The target is the Secretion system C-terminal sorting domain-containing protein from Poribacteria bacterium.

Target sequence: MGLFYERLLAQTQLLANYPNPFNSETWIPFKLAQDSIVTARIYDVTGKQIRIIELGHIAAGNYVESSKAIYWDGRTQDGEQVSSGTYFYQIEAGDYTETRKMVILK

Starting minibinder sequence: RRRRRRRRRLRRRIERAARKLARRFNMPGDDDDEEAFEVMFRAFLRRLGLDDDEIDPEFVRELVRRYFRERRQ

Computed backbone of the complex, before any changes:
């Protein structure tokens, strides 16, 4: 019982992308409280989904460093570069979802 | 008259979508939260097969303000 209080469970949390703003590429960090199927989706300001990044089933942990964070090269699902502007990225991890804003300046 | 019933059904469907999104929506709690909610709501409407031509943009904005504000209470 005492050991149980020493381990605080991390909350699933979507973190700010870096760099932001960015020109060509960015990393999307997140923390995952439980093993989950994780998907990231990127939307333009009209709500159109322009990219999906499926991580599959991954273990709980911190995905913050560039070697672990979600990578986005600023391209749509079809490989086209997106224009400068405001975009939104959403994580889905099981039933958890969170959305954040990012900015491209070319 | 038939057109009025279709519009009422569409508006109710849109309102249900907004309520569903509001229950699940998480944000970092900054000034961009409402904008992000609107974008995600429009994304949800696109998945239902609805686009901006079929939806009054002022109605969408009103629902965003209503359900985003209620979520924060």
């Amino acid at each position: 019982m005492g050991l149980f209080y020493e381990r605080l469970l991390a909350q699933t949390q979507l973190l700010a992308n870096y760099p932001n703003p960015f020109n060509s590429e960015t990393w999307i960090p997140f923390k995952l409280a439980q093993d989950s199927i994780v998907t990231a989706r990127i939307y333009d300001v009209t709500g159109k989904q322009i990219r999906i990044i499926e991580l599959g089933h991954i273990a709980a942990g911190n995905y913050v460093e560039s070697s672990k964070a979600i990578y986005w090269d600023g391209r749509t699902q079809d490989g086209e570069q997106v224009s400068s502007g405001t975009y939104f990225y959403q994580i889905e991890a099981g039933d958890y979802t969170e959305t954040r804003k990012m900015v491209i300046l070319k | 008259r038939r057109r009025r019933r279709r519009r009422r059904r569409l508006r109710r469907r849109i309102e249900r979508a907004a309520r569903k999104l509001a229950r699940r929506f998480n944000m970092p709690g900054d000034d961009d939260d409402e904008e992000a909610f609107e974008v995600m709501f429009r994304a949800f409407l696109r998945r239902l097969g609805l686009d901006d031509d079929e939806i009054d943009p002022e109605f969408v904005r009103e629902l965003v303000r209503r359900y985003f504000r209620e979520r924060r209470q």

All structures and shifts in binding described here come from a computational model, and none is measured.

The predicted affinity of the N26G variant, set against the starting design as parent, comes out far behind. In a binder loop, N26 rests against target Y96 and E98 and hydrogen-bonds to the backbone of target T97. With glycine, the binder has no reliably modelled position on the target. Removing the side chain may both take away support and loosen the loop.

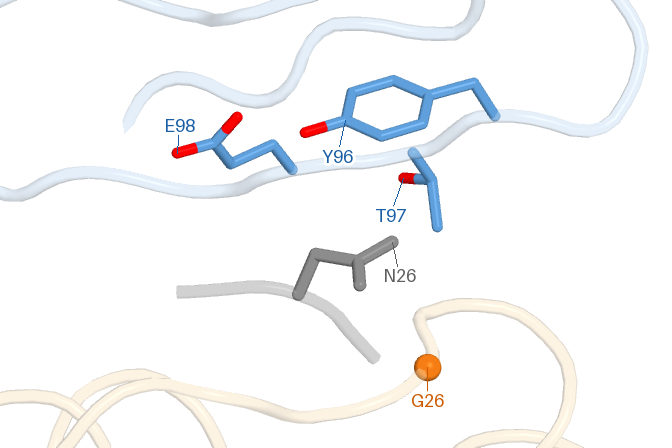
N26G laid onto the parent's pose, with the old side chain in gray, the new residue in orange, and target Y96, T97 and E98 in blue. Throughout, dashed lines are the polar contacts of just the one model drawn; a bond that most other predictions lack is treated as absent in the text.

The next change is R9E. Predicted affinity for the target: maintained. This position in the binder's first helix makes no lasting contact with the target as either arginine or glutamate, which probably explains why even a reversal of charge is tolerated. The parent keeps R9.

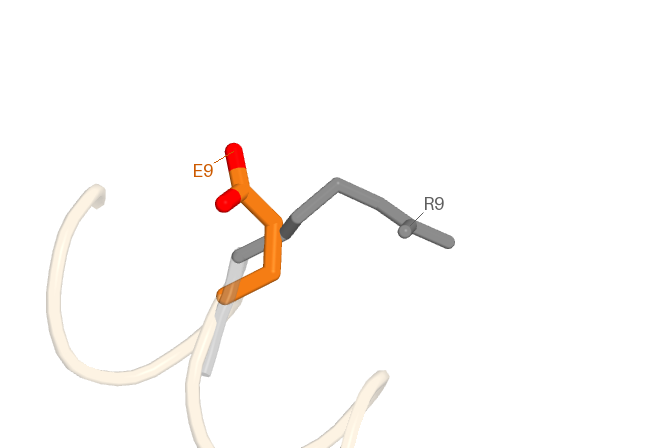
R9E, with no target residue near enough to be drawn.

The R47S variant is modelled to bind about as well as the parent. Binder R47, in the second helix, lies near the like charge of target R41. Serine removes that pairing but forms no steady contact, and binder N26 loses its packing against target Y96 and E98. Any relief of repulsion seems small or offset, and the change is not kept.

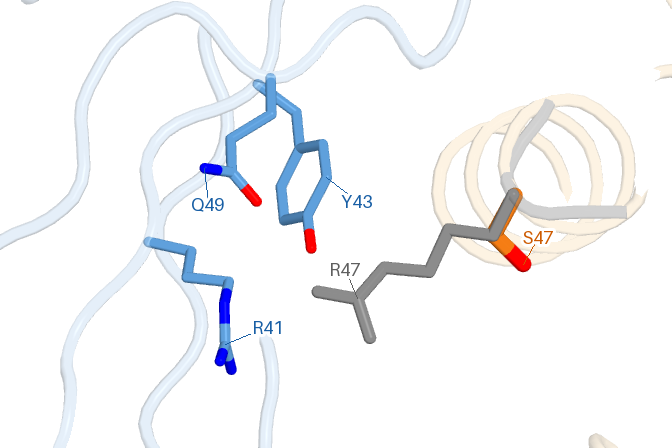
R47S beside target R41, Y43 and Q49.

In computed affinity, N26W comes out behind the parent. Tryptophan still lies against target E98, and its backbone hydrogen-bonds to that of target T99, but the contacts with target Y96 and T97 disappear. Farther away, binder D32 loses its salt bridge to target K101, and binder R46 its bond to the backbone of target T46. The bulky ring may disturb the fit well beyond its own loop.

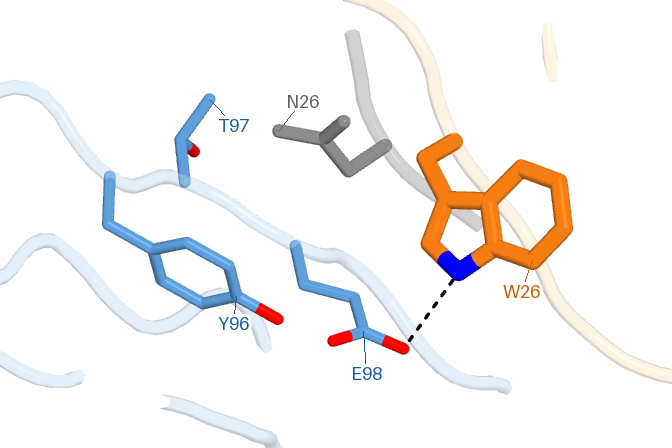
N26W with target Y96, T97 and E98.

With A36I, predicted affinity is maintained. Alanine in the binder's second helix touches target F88, and isoleucine extends that contact to target T99 and R100. Binder R47 gains a hydrogen bond to target Y43, while binder N26 loses its hold on target Y96, T97 and E98. The gains and losses may cancel, and the parent stays as it is.

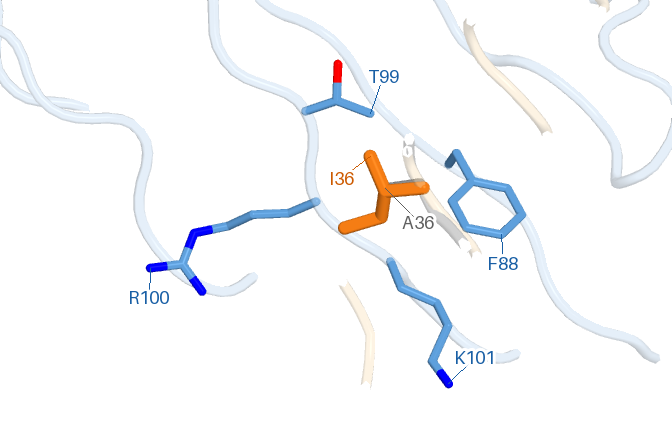
A36I among target F88, T99, R100 and K101.

The R42K variant is predicted to be the parent's equal as a binder. Lysine at this second-helix position leans on target T46 as arginine does, and binder R47 picks up a hydrogen bond to target Y43. One long, positive side chain appears able to stand in for another here. R42 is retained.

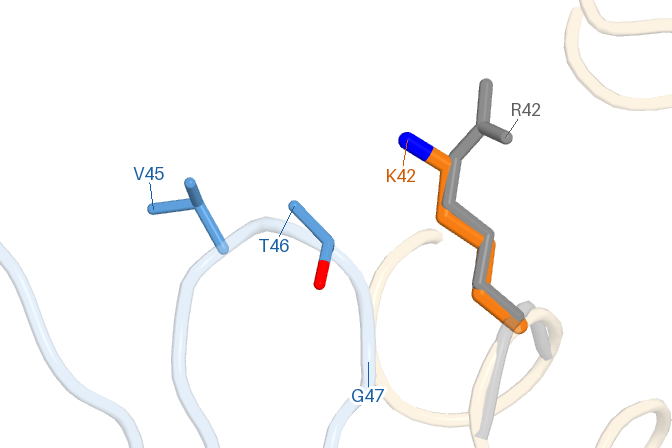
R42K beside target V45, T46 and G47.

The modelled affinity of R24Y falls far behind the parent's. Binder R24, in the first helix, only grazes target D95 and T97, yet the tyrosine variant cannot be placed on the target with any certainty. A positive charge may suit the acidic surface around target D95, but such slight contacts do not explain so large a loss.

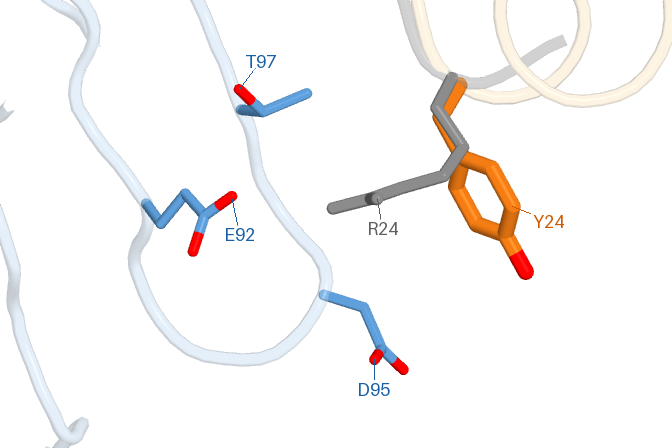
R24Y laid onto the parent's pose, with target E92, D95 and T97.

Next comes R46E. Predicted affinity for the target: much worsened. From the binder's second helix, R46 hydrogen-bonds to target T46, including its backbone, and lies along target K48. The glutamate variant yields no dependable complex. Although an acid might seem a natural partner for that lysine, glutamate is shorter than arginine and cannot donate its hydrogen bonds, so it may leave the old contacts without any replacement.

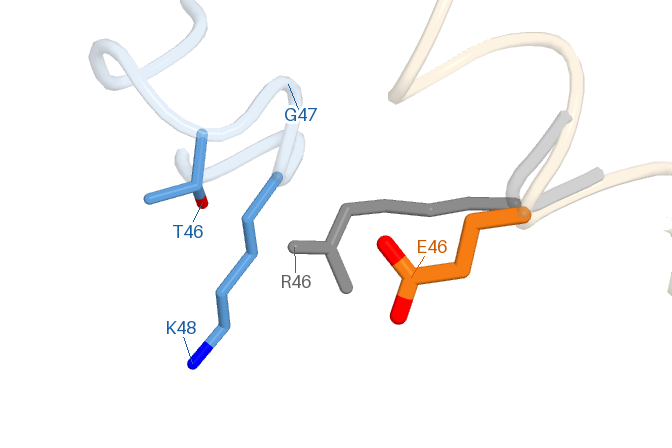
R46E laid onto the parent's pose, with target T46, G47 and K48.

The F25L variant is expected to bind much as the parent does. Phenylalanine in the binder's loop only brushes target T99, whereas leucine sits against it and forms hydrogen bonds to it through the main chain. The binder shifts, bringing its R24, M27 and A36 into contact with target T97, F88 and K101, respectively. In exchange, binder N26 leaves target Y96 and binder D32 leaves target K101. This looks like an even trade, and it is not carried forward.

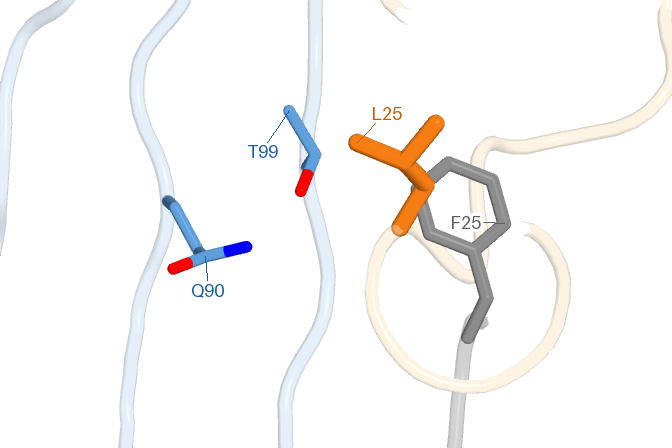
F25L with target Q90 and T99.

Set against the parent, V39P comes out far behind in predicted affinity. Binder V39 makes hydrophobic contact with target V45 and F88 from the second helix. With proline, the model finds no convincing bound arrangement. Proline lacks the amide hydrogen that a helix needs, so it probably distorts this segment as well as altering the contact surface.

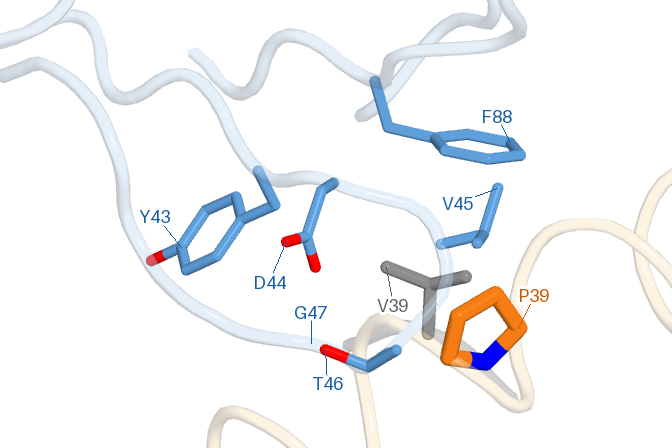
V39P laid onto the parent's pose, with target Y43 through G47 and F88.

After the change R47Q, computed affinity holds level. Glutamine removes the positive charge near target R41 without finding a steady partner, and binder N26 slips away from target Y96. As with serine, neutralizing this position brings no evident benefit, suggesting that the like charges cost little. The parent keeps R47.

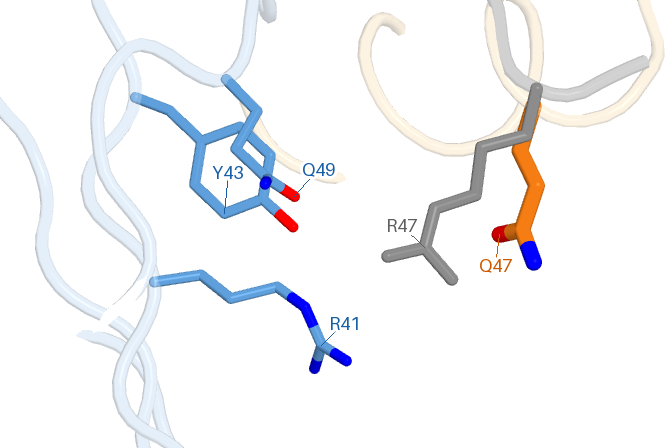
R47Q beside target R41, Y43 and Q49.

The D32N variant is modelled as a binder equivalent to the parent. Binder D32, in a loop, lies against target K101 and forms a salt bridge with it. Asparagine preserves the contact and substitutes a hydrogen bond, so a neutral polar group of similar shape apparently suffices. The change is not adopted.

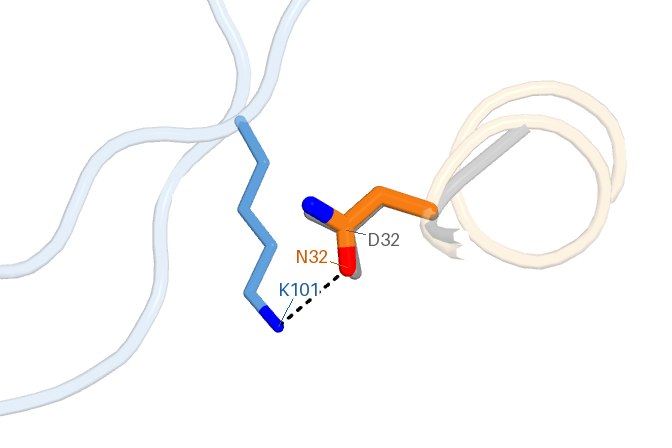
D32N with target K101.

The predicted affinity of the P28G variant comes out ahead of the parent's. Proline in the binder's loop rests on target R100, while glycine forms a backbone hydrogen bond with the backbone of target T99. Binder M27 takes over the contact with target R100, and binder N26 exchanges packing against target Y96 for a hydrogen bond. Glycine has the amide hydrogen and flexibility that proline lacks, which plausibly lets the loop align with the target strand. This variant becomes the parent.

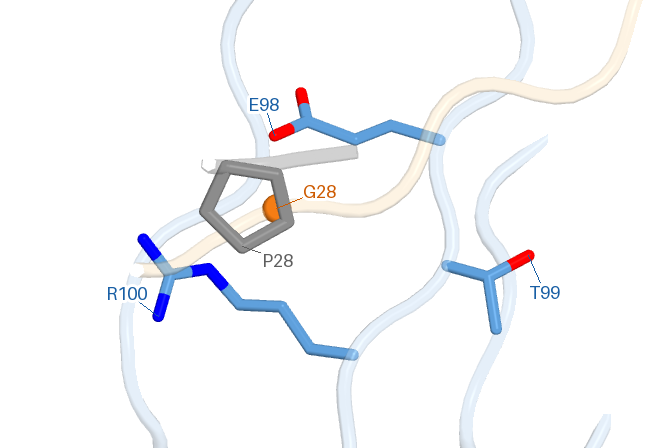
P28G alongside target E98, T99 and R100.

On this parent, the change is N26K. Predicted affinity for the target: improved. Lysine keeps the hydrogen bond to target Y96, the contact with target E98 and the backbone pairing with target T99, giving up the bond to target T97. Its charge may complement the target glutamate, although no salt bridge appears and the contacts alone do not explain the gain. A slender polar side chain may also fit better than glycine or tryptophan, though those were tried with P28 still present. N26K is carried forward with P28G.

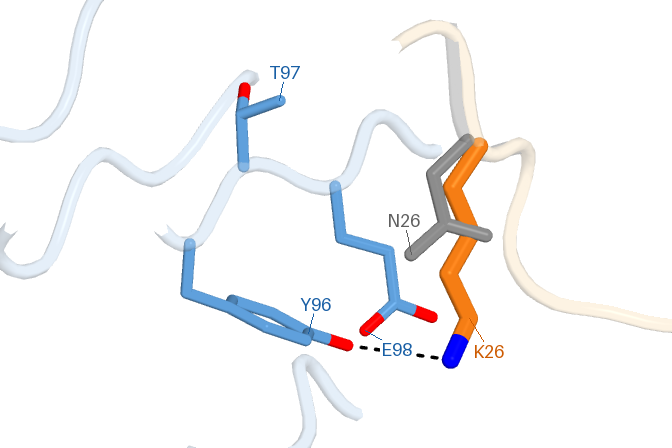
N26K with target Y96, T97 and E98.

The R46Y variant is predicted to be a stronger binder than its parent. Arginine's hydrogen bond to the backbone of target T46 goes, and tyrosine lies across target G47 and K48. Binder R42 now bonds to that T46 backbone, binder R47 meets target R41, and binder D52 forms a salt bridge with target K48, while binder E35 loses target F88 and K101. Unlike glutamate, a broad ring can plausibly make up for arginine by covering the target loop. R46Y joins the parent.

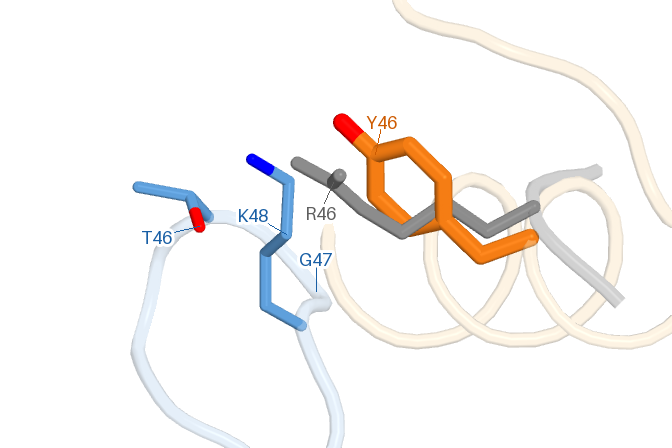
R46Y beside target T46, G47 and K48.

In modelled affinity, R42M comes out far behind this parent. Binder R42 rests against target T46 and hydrogen-bonds to the backbones of target V45 and T46. Methionine merely skims target T46 and G47. Together with the earlier tolerance of lysine, this suggests that length is insufficient and that the position needs a positive, hydrogen-donating tip.

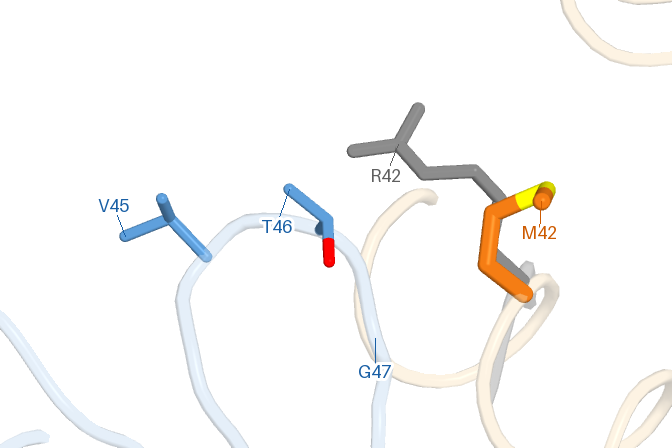
R42M with target V45, T46 and G47.

With Y46V, predicted affinity worsens sharply. Where tyrosine covers target G47 and K48, valine makes no lasting contact. Binder R42 loses its bond to the backbone of target T46 and binder D52 its salt bridge to target K48, although binder R24 gains contact with target T97. Valine is probably too short to reach a loop that both arginine and tyrosine can touch, and Y46 stays.

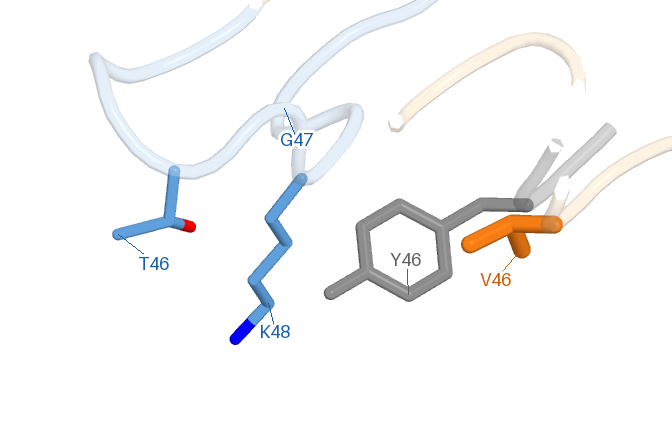
Y46V beside target T46, G47 and K48.

The A43L variant is computed to be a far weaker binder than the parent. Binder A43, in the second helix, nestles against target Y43 and G47, and with leucine there the model settles on no trustworthy complex. The likely cause is crowding, since a space that suits a methyl group may not admit a larger, branched side chain.

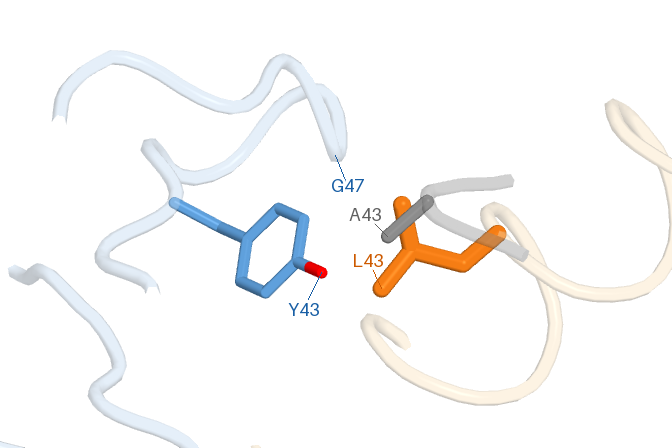
A43L laid onto the parent's pose, with target Y43 and G47.

The predicted affinity of E38Q comes out even with the parent's. Although this position belongs to the binder's second helix, neither glutamate nor glutamine steadily engages the target, so its charge seems to matter little. The parent keeps E38.

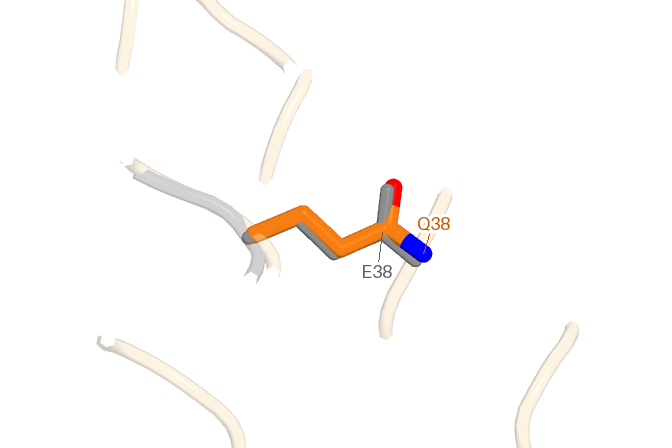
E38Q, with no target residue close enough to be drawn.

The best design overall is N26K+P28G+R46Y, which has a confidently modelled interface and is predicted to bind far better than the starting design.

Final sequence: RRRRRRRRRLRRRIERAARKLARRFKMGGDDDDEEAFEVMFRAFLYRLGLDDDEIDPEFVRELVRRYFRERRQ

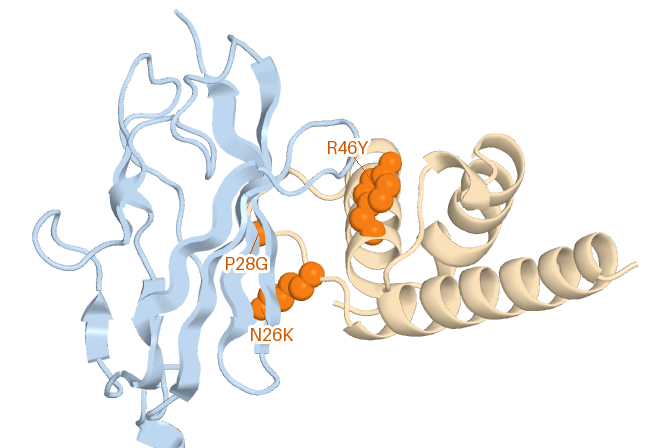
The whole final complex, with the target in pale blue, the binder in pale orange and the side chains that differ from the start as orange spheres.

The predictions favor a binder that lays a loop along the target strand from Y96 to K101 and a helix across target F88, Y43 and the V45 to K48 loop. In the binder's loop, they favor lysine at 26 and glycine at 28, both pairing through the backbone with target T99. Between them, binder M27 lies against target F88, T99 and R100.

On the binder's helix, A36, V39, M40 and A43 supply the nonpolar contact, with room for isoleucine at 36 but an apparent need for a small residue at 43. The target loop is best served by a positive hydrogen-bond donor at binder position 42 and a broad aromatic ring at 46. Around the edge, binder R24 bonds to the backbone of target D95, and binder D33, R47 and D52 form salt bridges with target K101, E92 and K48, respectively, though no variant isolates the value of those bridges.

Binder positions 9, 25, 32, 38 and 47 tolerate the changes tried, at least in the parents that received them. The predictions disfavor tyrosine at 24, glycine or tryptophan at 26, proline within the helix at 39, a nonpolar tip at 42, added bulk at 43, and an acidic or short side chain at 46.